Scientist: The target is the DNA 5'-3' helicase from Salmonella enterica.

Target sequence: MSKRKRPQPPHSVEAEQSVLGGLMLDNDRWDEVTTQISAQDFFISAHRTIYSHMQSLVEQGNPIDLITLSESLEQLERLEQVGGFAYLAELSKNTPSAANIIPYAQYIASYGELRQLLLLGNELSDMAGQPRNNVADVLNFAEQKLFAIAQSHQDGGLTDINACFDSVLAGIAQRYEAERGSLSGTPSGL

Starting minibinder: SSGSRRMKRILLVLLVIAFANAVNAALEEDEDDDDDDEFDEEDFEKFQGMRKAIKELLKEVRQ

Folding the sequences together gives this model.
């Protein structure tokens, strides 16, 4: 058997587990958590399924404790997909409290947005490399996708766009002007 | 003017591509396979700053 590791999109397993376990321990934190994230912000497929079922239970006026959640998933024949009762019990047991649930939810939201931007950047790079693509179509596609990402992940923090943009460009320029020896596969400051 | 708006739209696309390249490079540079795909704090803050810069430029394009 071969264990080839590929770089995975950015995510935090700990943050995802902590939020799900915290919700099982303190169901009342649902209202706060759902203002920060949605199911798509979870990277792990099992975690998206668990979170979506928690949403269904809450909408039905049901608790989202270990027993109710596991029975709901079993009735839909999805309990094994998420690791069975044992995994749900592990999530609950390994989360000592829900006190830090909001900071963890914010990490999930941040990683979710970073993944969406990464995918879009890769897609735009592919489109730009194909000579058949109309430049106007690429620009319209990018703008439309970026607007959708920005609307789903609003934050209150502001960054000086010129300073950030200059920093990125300066790093690229410094690397380009660096010696050819820096291109021998040993990256140095950007 | 329409020339300035077109330039900002082109810069927006280039910035998003540069963002993806920077993220991919950071992921490849971490050859230590600890199954931890989290960025260190410095990289995380850098990429969050780039994300916010992209959002601000998008607002300028759409105005």
């Amino acid at each position: 058997m071969s264990k080839r590791k590929r770089p995975q999109p950015p995510h935090s397993v700990e943050a995802e587990q902590s939020v799900l376990g915290g919700l099982m321990l303190d169901n009342d934190r649902w209202d706060e958590v759902t203002t920060q994230i949605s199911a798509q912000d979870f990277f792990i497929s099992a975690h998206r399924t668990i979170y979506s079922h928690m949403q269904s239970l809450v909408e039905q006026g049901n608790p989202i404790d270990l027993i109710t959640l596991s029975e709901s998933l079993e009735q839909l024949e999805r309990l094994e997909q998420v690791g069975g009762f044992a995994y749900l019990a592990e999530l609950s047991k390994n989360t000592p409290s829900a006190a830090n649930i909001i900071p963890y939810a914010q990490y999930i939201a941040s990683y979710g947005e970073l993944r969406q931007l990464l995918l879009l950047g890769n897609e735009l790079s592919d489109m730009a490399g194909q000579p058949r693509n109309n430049v106007a179509d690429v620009l319209n596609f990018a703008e439309q996708k970026l607007f959708a990402i920005a609307q789903s992940h609003q934050d209150g923090g502001l960054t000086d766009i010129n300073a950030c943009f200059d920093s990125v460009l300066a790093g690229i320029a410094q690397r380009y002007e660096a010696e050819r020896g820096s291109l021998s596969g040993t990256p140095s400051g950007l | 003017s329409s020339g300035s708006r077109r330039m900002k739209r082109i810069l927006l696309v280039l910035l998003v591509i540069a963002f993806a390249n920077a993220v991919n490079a950071a992921l490849e540079e971490d050859e230590d396979d600890d199954d931890d795909d989290e960025f260190d704090e410095e990289d995380f803050e850098k990429f969050q700053g780039m994300r916010k810069a992209i959002k601000e430029l998008l607002k300028e394009v759409r105005q």

Colleague: Every structure and binding outcome here is a computed prediction, not a measurement.

Scientist: The first mutant swaps binder Val16 to Leu and Ile54 to Leu. Both original residues touch target Leu146, and Val16 also meets Leu120 and Leu124. Is binding lost?

Colleague: No, predicted binding is preserved. Binder Leu16 loses target Leu146 and Leu54 only grazes it, but this hydrophobic patch seems to tolerate similar side chains. Only improvements carry forward, so the starting design stays.

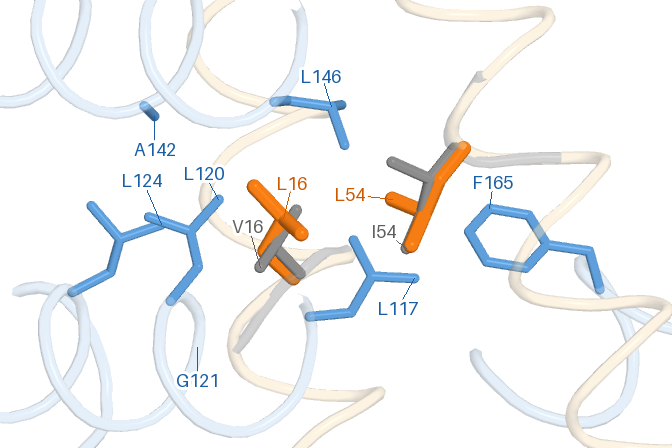
Val16 to Leu and Ile54 to Leu near target Leu120, Leu124 and Leu146, with old side chains gray, new ones orange and target residues blue. Each close-up shows one of several predicted models, with close polar atoms joined by dashes; the text goes by what most predictions agree on, which may be fewer bonds.

Scientist: How does Ala20 to Pro with Glu38 to Lys rank against the start? Ala20 sits against target Leu118 and Gly121; Glu38 hydrogen-bonds to target Ser12.

Colleague: The start is predicted to bind far more strongly, and the mutant cannot be placed reliably. Proline may disrupt the binder's first helix, though neither swap is isolated.

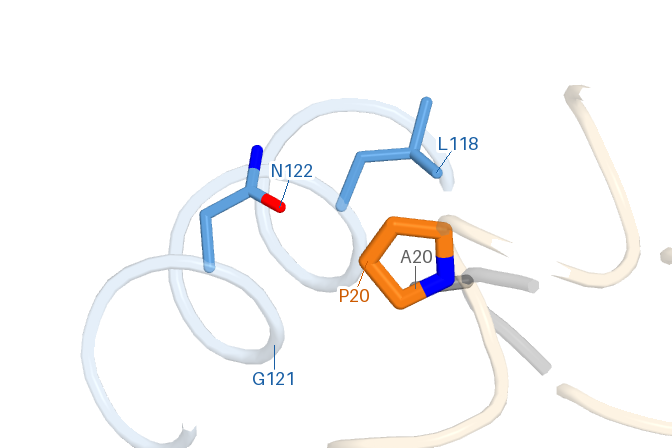
Ala20 to Pro near target Leu118, Gly121 and Asn122.

Scientist: Are Phe39 to Leu and Glu56 to Arg predicted to make the binder stick better? Phe39 touches target Pro10, Leu114 and Tyr111; Glu56 touches Ile161.

Colleague: No, modelled binding stays roughly level. Leu39 keeps target Pro10 and a backbone hydrogen bond to Tyr111. Arg56 loses target Ile161, suggesting that contact is dispensable.

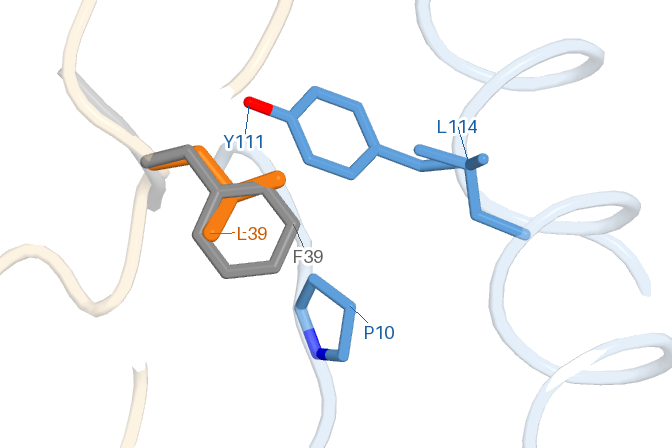
Phe39 to Leu near target Pro10, Tyr111 and Leu114, with the old binder overlaid on the new pose.

Scientist: Is binding lost with Leu15 to Trp and Asn24 to Phe? Leu15 rests on target Phe165, and Asn24 hydrogen-bonds to target Asn122.

Colleague: Yes, predicted binding falls sharply. Neither ring finds a lasting contact, and binder Ile17 leaves target Ser125. Extra bulk and the missing hydrogen bond could both contribute.

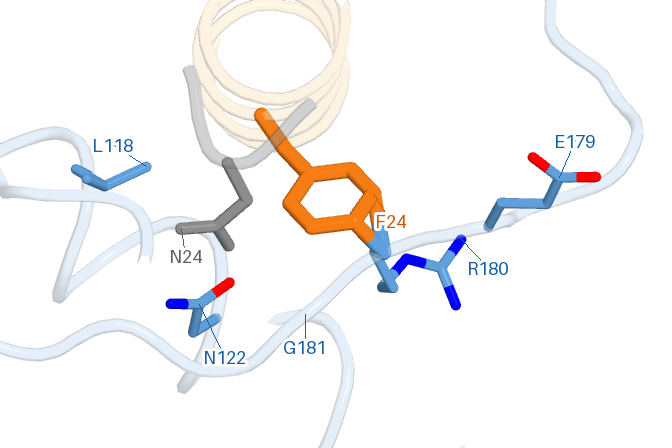
Asn24 to Phe near target Leu118 and Asn122.

Scientist: Rank Asp35 to Tyr with Leu58 to Met against the start. Asp35, in the binder's loop, has no stable partner; Leu58 touches target Leu146.

Colleague: The start is predicted to bind more strongly. Tyr35 stays unengaged, while Met58 keeps target Leu146 and adds Phe147, so the contacts don't explain the decline.

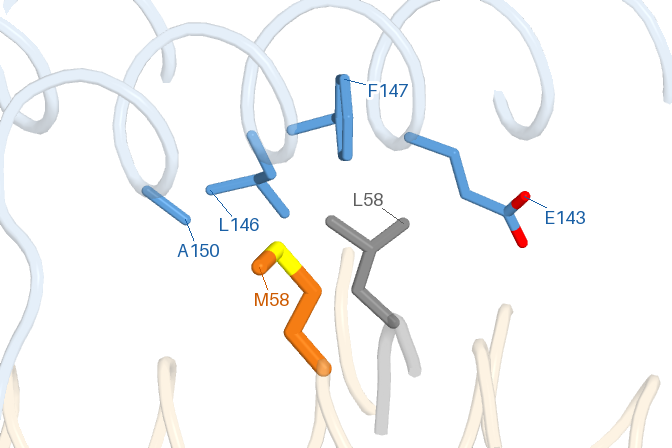
Leu58 to Met near target Leu146 and Phe147.

Scientist: Does combining Leu15 to Phe, Phe19 to Tyr, Phe47 to Thr and Leu57 to Tyr help? Leu15 meets target Phe165, Phe19 meets Leu114 and Leu117, Phe47 grazes Leu114, and Leu57 is unengaged.

Colleague: No, computed binding is much worse. Phe15 moves to target Val168, Tyr19 hydrogen-bonds to Leu114's backbone, and binder Val13 and Ile17 lose contacts. Larger side chains may unsettle the first helix.

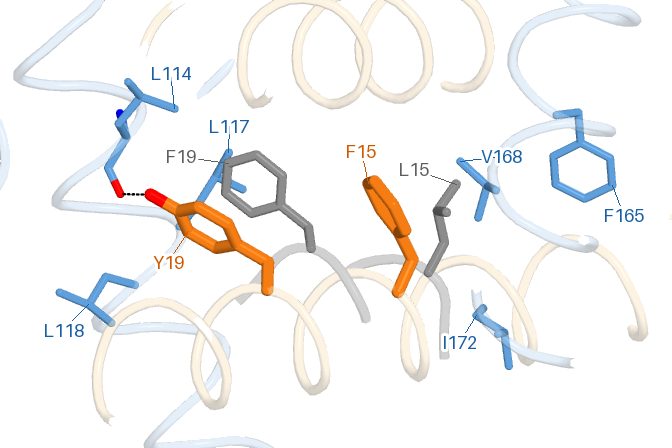
Phe19 to Tyr and Leu15 to Phe near target Leu114, Leu117, Phe165 and Val168.

Scientist: Is binding lost with Glu38 to Phe, Phe39 to Tyr, Ile54 to Val and Glu56 to Asn? Their target partners include Ser12, Tyr111, Leu146 and Ile161, respectively.

Colleague: Yes, predicted binding drops steeply. Val54 keeps target Leu146, but the binder's loop loses its hydrogen bonds to Ser12 and Tyr111. A loosened loop is one possible cause.

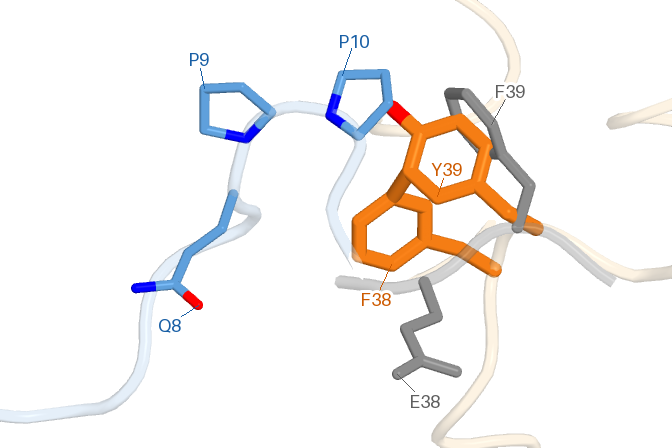
Glu38 to Phe and Phe39 to Tyr near target Gln8, Pro9 and Pro10, with the old binder overlaid on the new pose.

Scientist: Which is predicted to bind more strongly, the start or a mutant with Leu12 to Thr, Glu29 to Ala, Phe44 to Leu and Phe47 to Leu? Leu12 touches target Leu146, Glu29 is unengaged, Phe44 nestles among target Tyr107, Ser110, Tyr111 and Leu114, and Phe47 grazes Leu114.

Colleague: The start, by a wide predicted margin. Thr12, Leu44 and Leu47 only skim the target. The smaller side chains probably leave hydrophobic surface poorly covered.

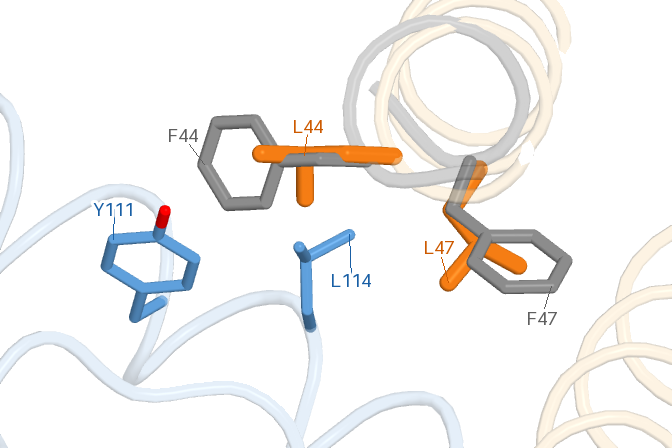
Phe44 to Leu and Phe47 to Leu near target Tyr111 and Leu114, with the old binder overlaid on the new pose.

Scientist: Do Val16 to Met, Asp33 to Leu, Phe44 to His and Leu58 to Lys improve modelled binding? Val16 and Leu58 share target Leu146, Asp33 brushes Lys5, and Phe44 lies against Tyr107 and Tyr111.

Colleague: No, predicted binding is far worse, with no dependable placement. Putting polar histidine and charged lysine at hydrophobic sites may be costly, but no contacts confirm that.

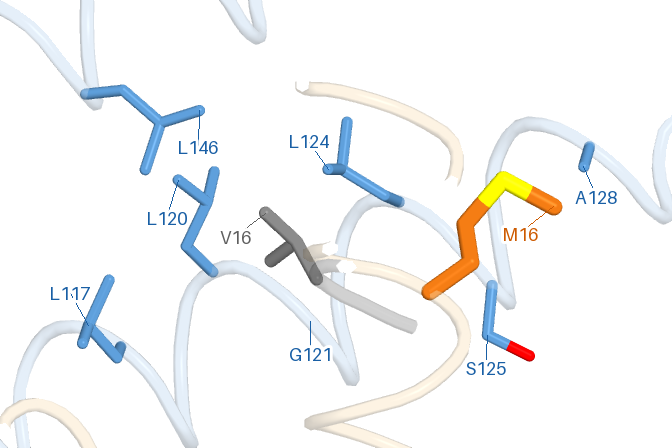
Val16 to Met near target Leu120, Leu124 and Leu146, with the mutant overlaid on the earlier pose.

Scientist: Is binding lost with Gly3 to Glu and Leu14 to Arg? Neither original residue consistently touches the target.

Colleague: No, predicted binding improves, making this the best design so far. Arg14 reaches target Tyr176, and binder Arg9 adds a hydrogen bond to Leu139's backbone. Arginine suits aromatic neighbours, while the unengaged Glu3 may steady the helix better than glycine. Either could help, and both carry forward.

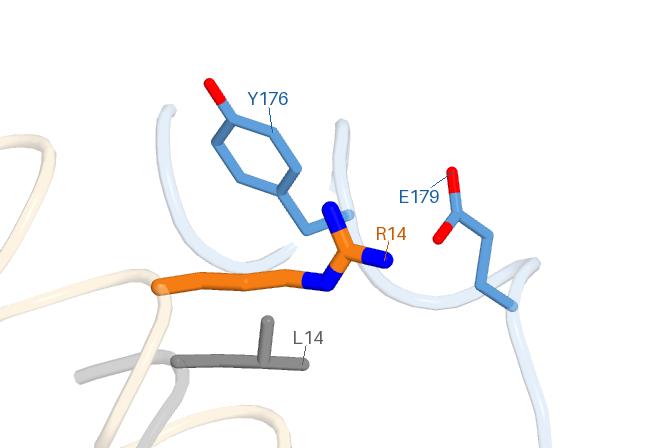
Leu14 to Arg near target Tyr176 and Glu179.

Scientist: Rank Met7 to Glu, Leu27 to Met, Gly49 to Ala and Lys52 to Asn against that design. Leu27 touches target Pro7, Met7 and Lys52 graze target Glu177 and Asp155 respectively, and Gly49 is unengaged.

Colleague: The mutant is predicted to be stronger, so all four swaps carry forward. The pose shifts: Met27 spans target Pro7, Gln8 and Pro9, and Ala49 meets target Phe165. Added packing may outweigh the loop's lost backbone hydrogen bonds to target His11 and Tyr111.

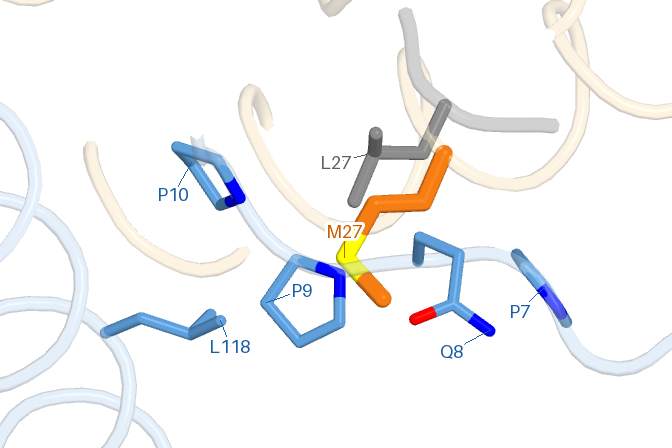
Leu27 to Met near target Pro7, Gln8 and Pro9.

Scientist: Is the binder expected to stick better with Arg5 to Tyr, Phe19 to Val, Arg51 to Gln and Lys55 to Leu? Arg5 forms a salt bridge with target Glu143, as Arg51 and Lys55 do with Glu113. Phe19 covers target Leu114, Leu117 and Leu118.

Colleague: No, modelled binding is much worse. Those salt bridges vanish, and Val19 scarcely reaches target Leu114. Losing charge pairing and hydrophobic coverage together probably explains it.

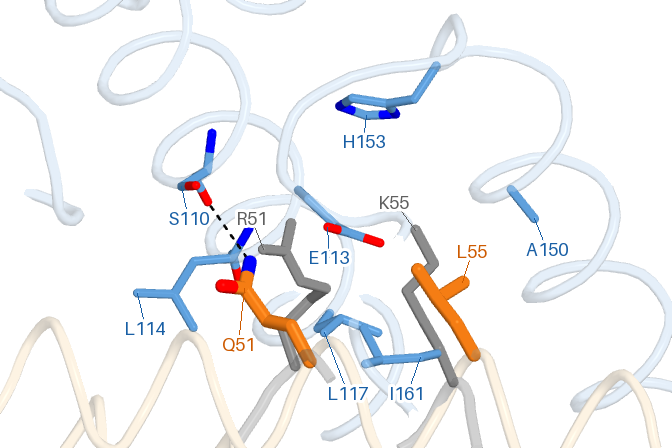
Arg51 to Gln and Lys55 to Leu near target Ser110, Glu113 and Ala150.

Scientist: Is binding lost with Leu11 to Glu, Val16 to Thr, Glu38 to Asp and Phe39 to Trp? Leu11 is unengaged, Val16 meets its target leucines, Glu38 bonds to target Ser12, and Phe39 touches Pro10 and Tyr111.

Colleague: No, it is predicted to hold. Thr16, shaped like valine, keeps target Leu120 and Leu124. Asp38 disengages, but Trp39 hydrogen-bonds to target Pro9's backbone, perhaps compensating.

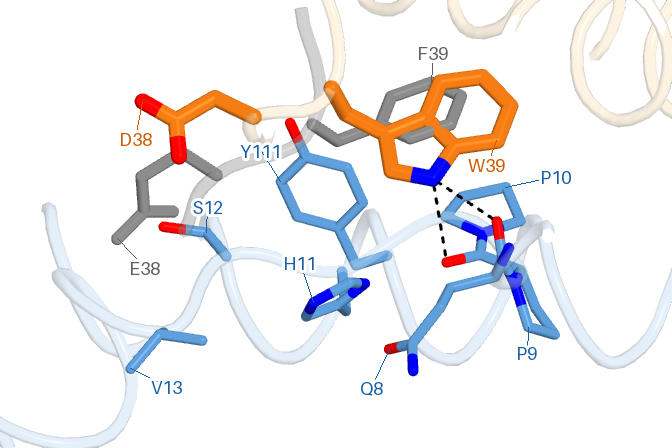
Phe39 to Trp and Glu38 to Asp near target Pro9, Pro10 and Ser12.

Scientist: How does Arg6 to Glu with Met50 to His rank against the best design so far? The originals lightly touch target Val135 and Ile172, respectively.

Colleague: The predictions look equivalent. Neither replacement engages the target, suggesting peripheral positions. Binder Glu38 also loses target Ser12 without evident cost.

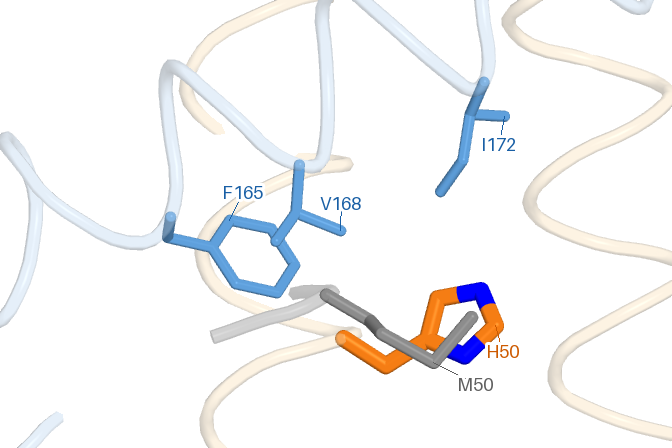
Met50 to His near target Phe165, Val168 and Ile172.

Scientist: Does Val16 to Thr with Lys55 to Phe help? Val16 touches target Leu120, Leu124 and Leu146; Lys55 pairs with target Glu113 and bonds to His153's backbone.

Colleague: No, expected binding is about unchanged. Thr16 loses target Leu146, while Phe55 lies against target Glu113, Leu117, Leu146, Ile149 and Ala150. Its packing may replace the polar bonds.

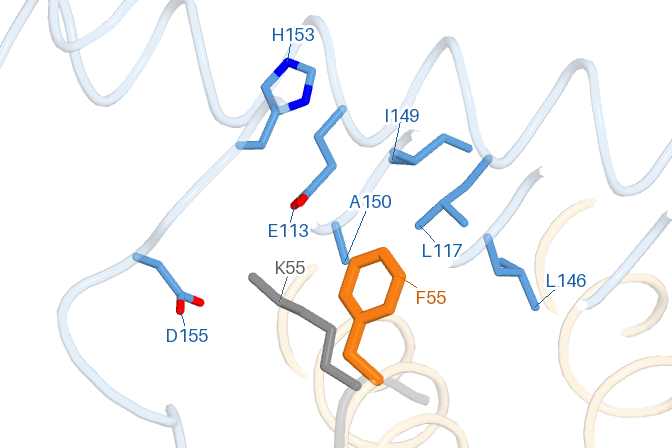
Lys55 to Phe near target Glu113, Leu117, Leu146 and Ala150.

Scientist: Is binding lost with Arg9 to Ile, Val16 to Leu, Asn52 to Thr and Lys55 to Phe? Arg9 bonds to target Leu139, Asn140 and Glu143, Asn52 grazes Ile161, and Val16 and Lys55 sit as before.

Colleague: No, predicted binding is preserved in a shifted pose. Ile9 retains only packing against target Leu139, Leu16 keeps its leucine partners, and Phe55 again packs broadly, possibly offsetting the lost bonds.

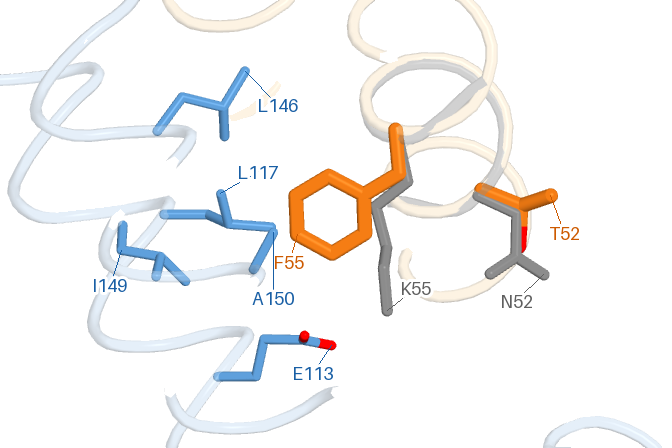
Lys55 to Phe and Asn52 to Thr with target Glu113, Leu117 and Leu146, with the old binder overlaid on the new pose.

Scientist: Rank Phe39 to His, Phe44 to Ile, Ile54 to Met and Lys55 to Leu against the best design so far. Both phenylalanines touch target Tyr111, Ile54 meets Leu146, and Lys55 pairs with Glu113.

Colleague: Neither is predicted to be stronger. His39 disengages, Ile44 keeps only target Tyr111, Met54 moves to Leu117, and Leu55 makes glancing contact. The contacts don't explain why binding is expected to hold.

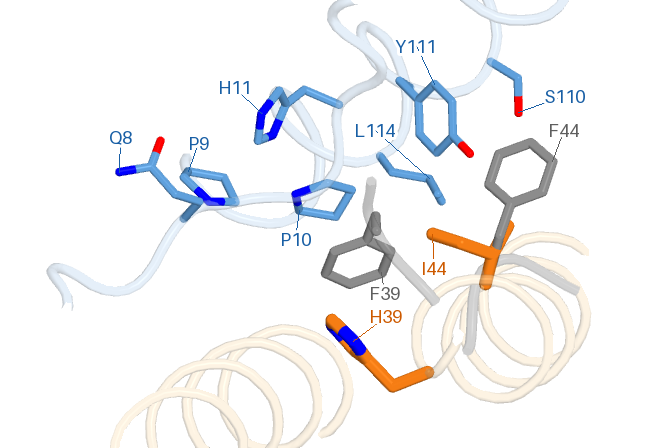
Phe44 to Ile and Phe39 to His near target Pro10, Tyr111 and Leu114.

Scientist: Which design is best overall?

Colleague: The one combining Gly3 to Glu, Met7 to Glu, Leu14 to Arg, Leu27 to Met, Gly49 to Ala and Lys52 to Asn. It is predicted to bind better than the start, with a confidently modelled interface.

Final sequence: SSESRREKRILLVRLVIAFANAVNAAMEEDEDDDDDDEFDEEDFEKFQAMRNAIKELLKEVRQ

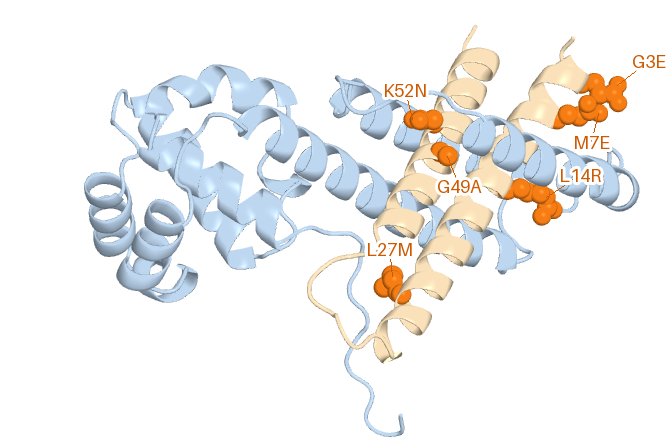
The final complex, with the target pale blue, the binder pale orange and changed side chains as orange spheres.

Scientist: What does this target want from a binder?

Colleague: The predictions favor a hydrophobic first-helix face, with binder Leu12, Val16, Ile17, Phe19 and a small Ala20 against the target's leucine-rich helices, and polar Asn24 beside target Asn122. On the second helix, Phe44 covers target Tyr107 and Tyr111, while Ile54 and Leu58 meet target Leu146. Binder Arg5, Arg9, Arg51, Lys55 and Arg62 complement target Glu113 and Glu143, although positions 9 and 55 also accept hydrophobic residues. Position 16 tolerates leucine or threonine, and 39 several replacements.

Both predicted gains come from grouped swaps that replace a helical glycine and add contacts, such as binder Met27 along the target's proline-rich loop. The predictions disfavor combinations that put proline in the first helix, bulky rings at 15 and 24, or polar residues at 44 and 58, or that remove several salt bridges while shrinking Phe19.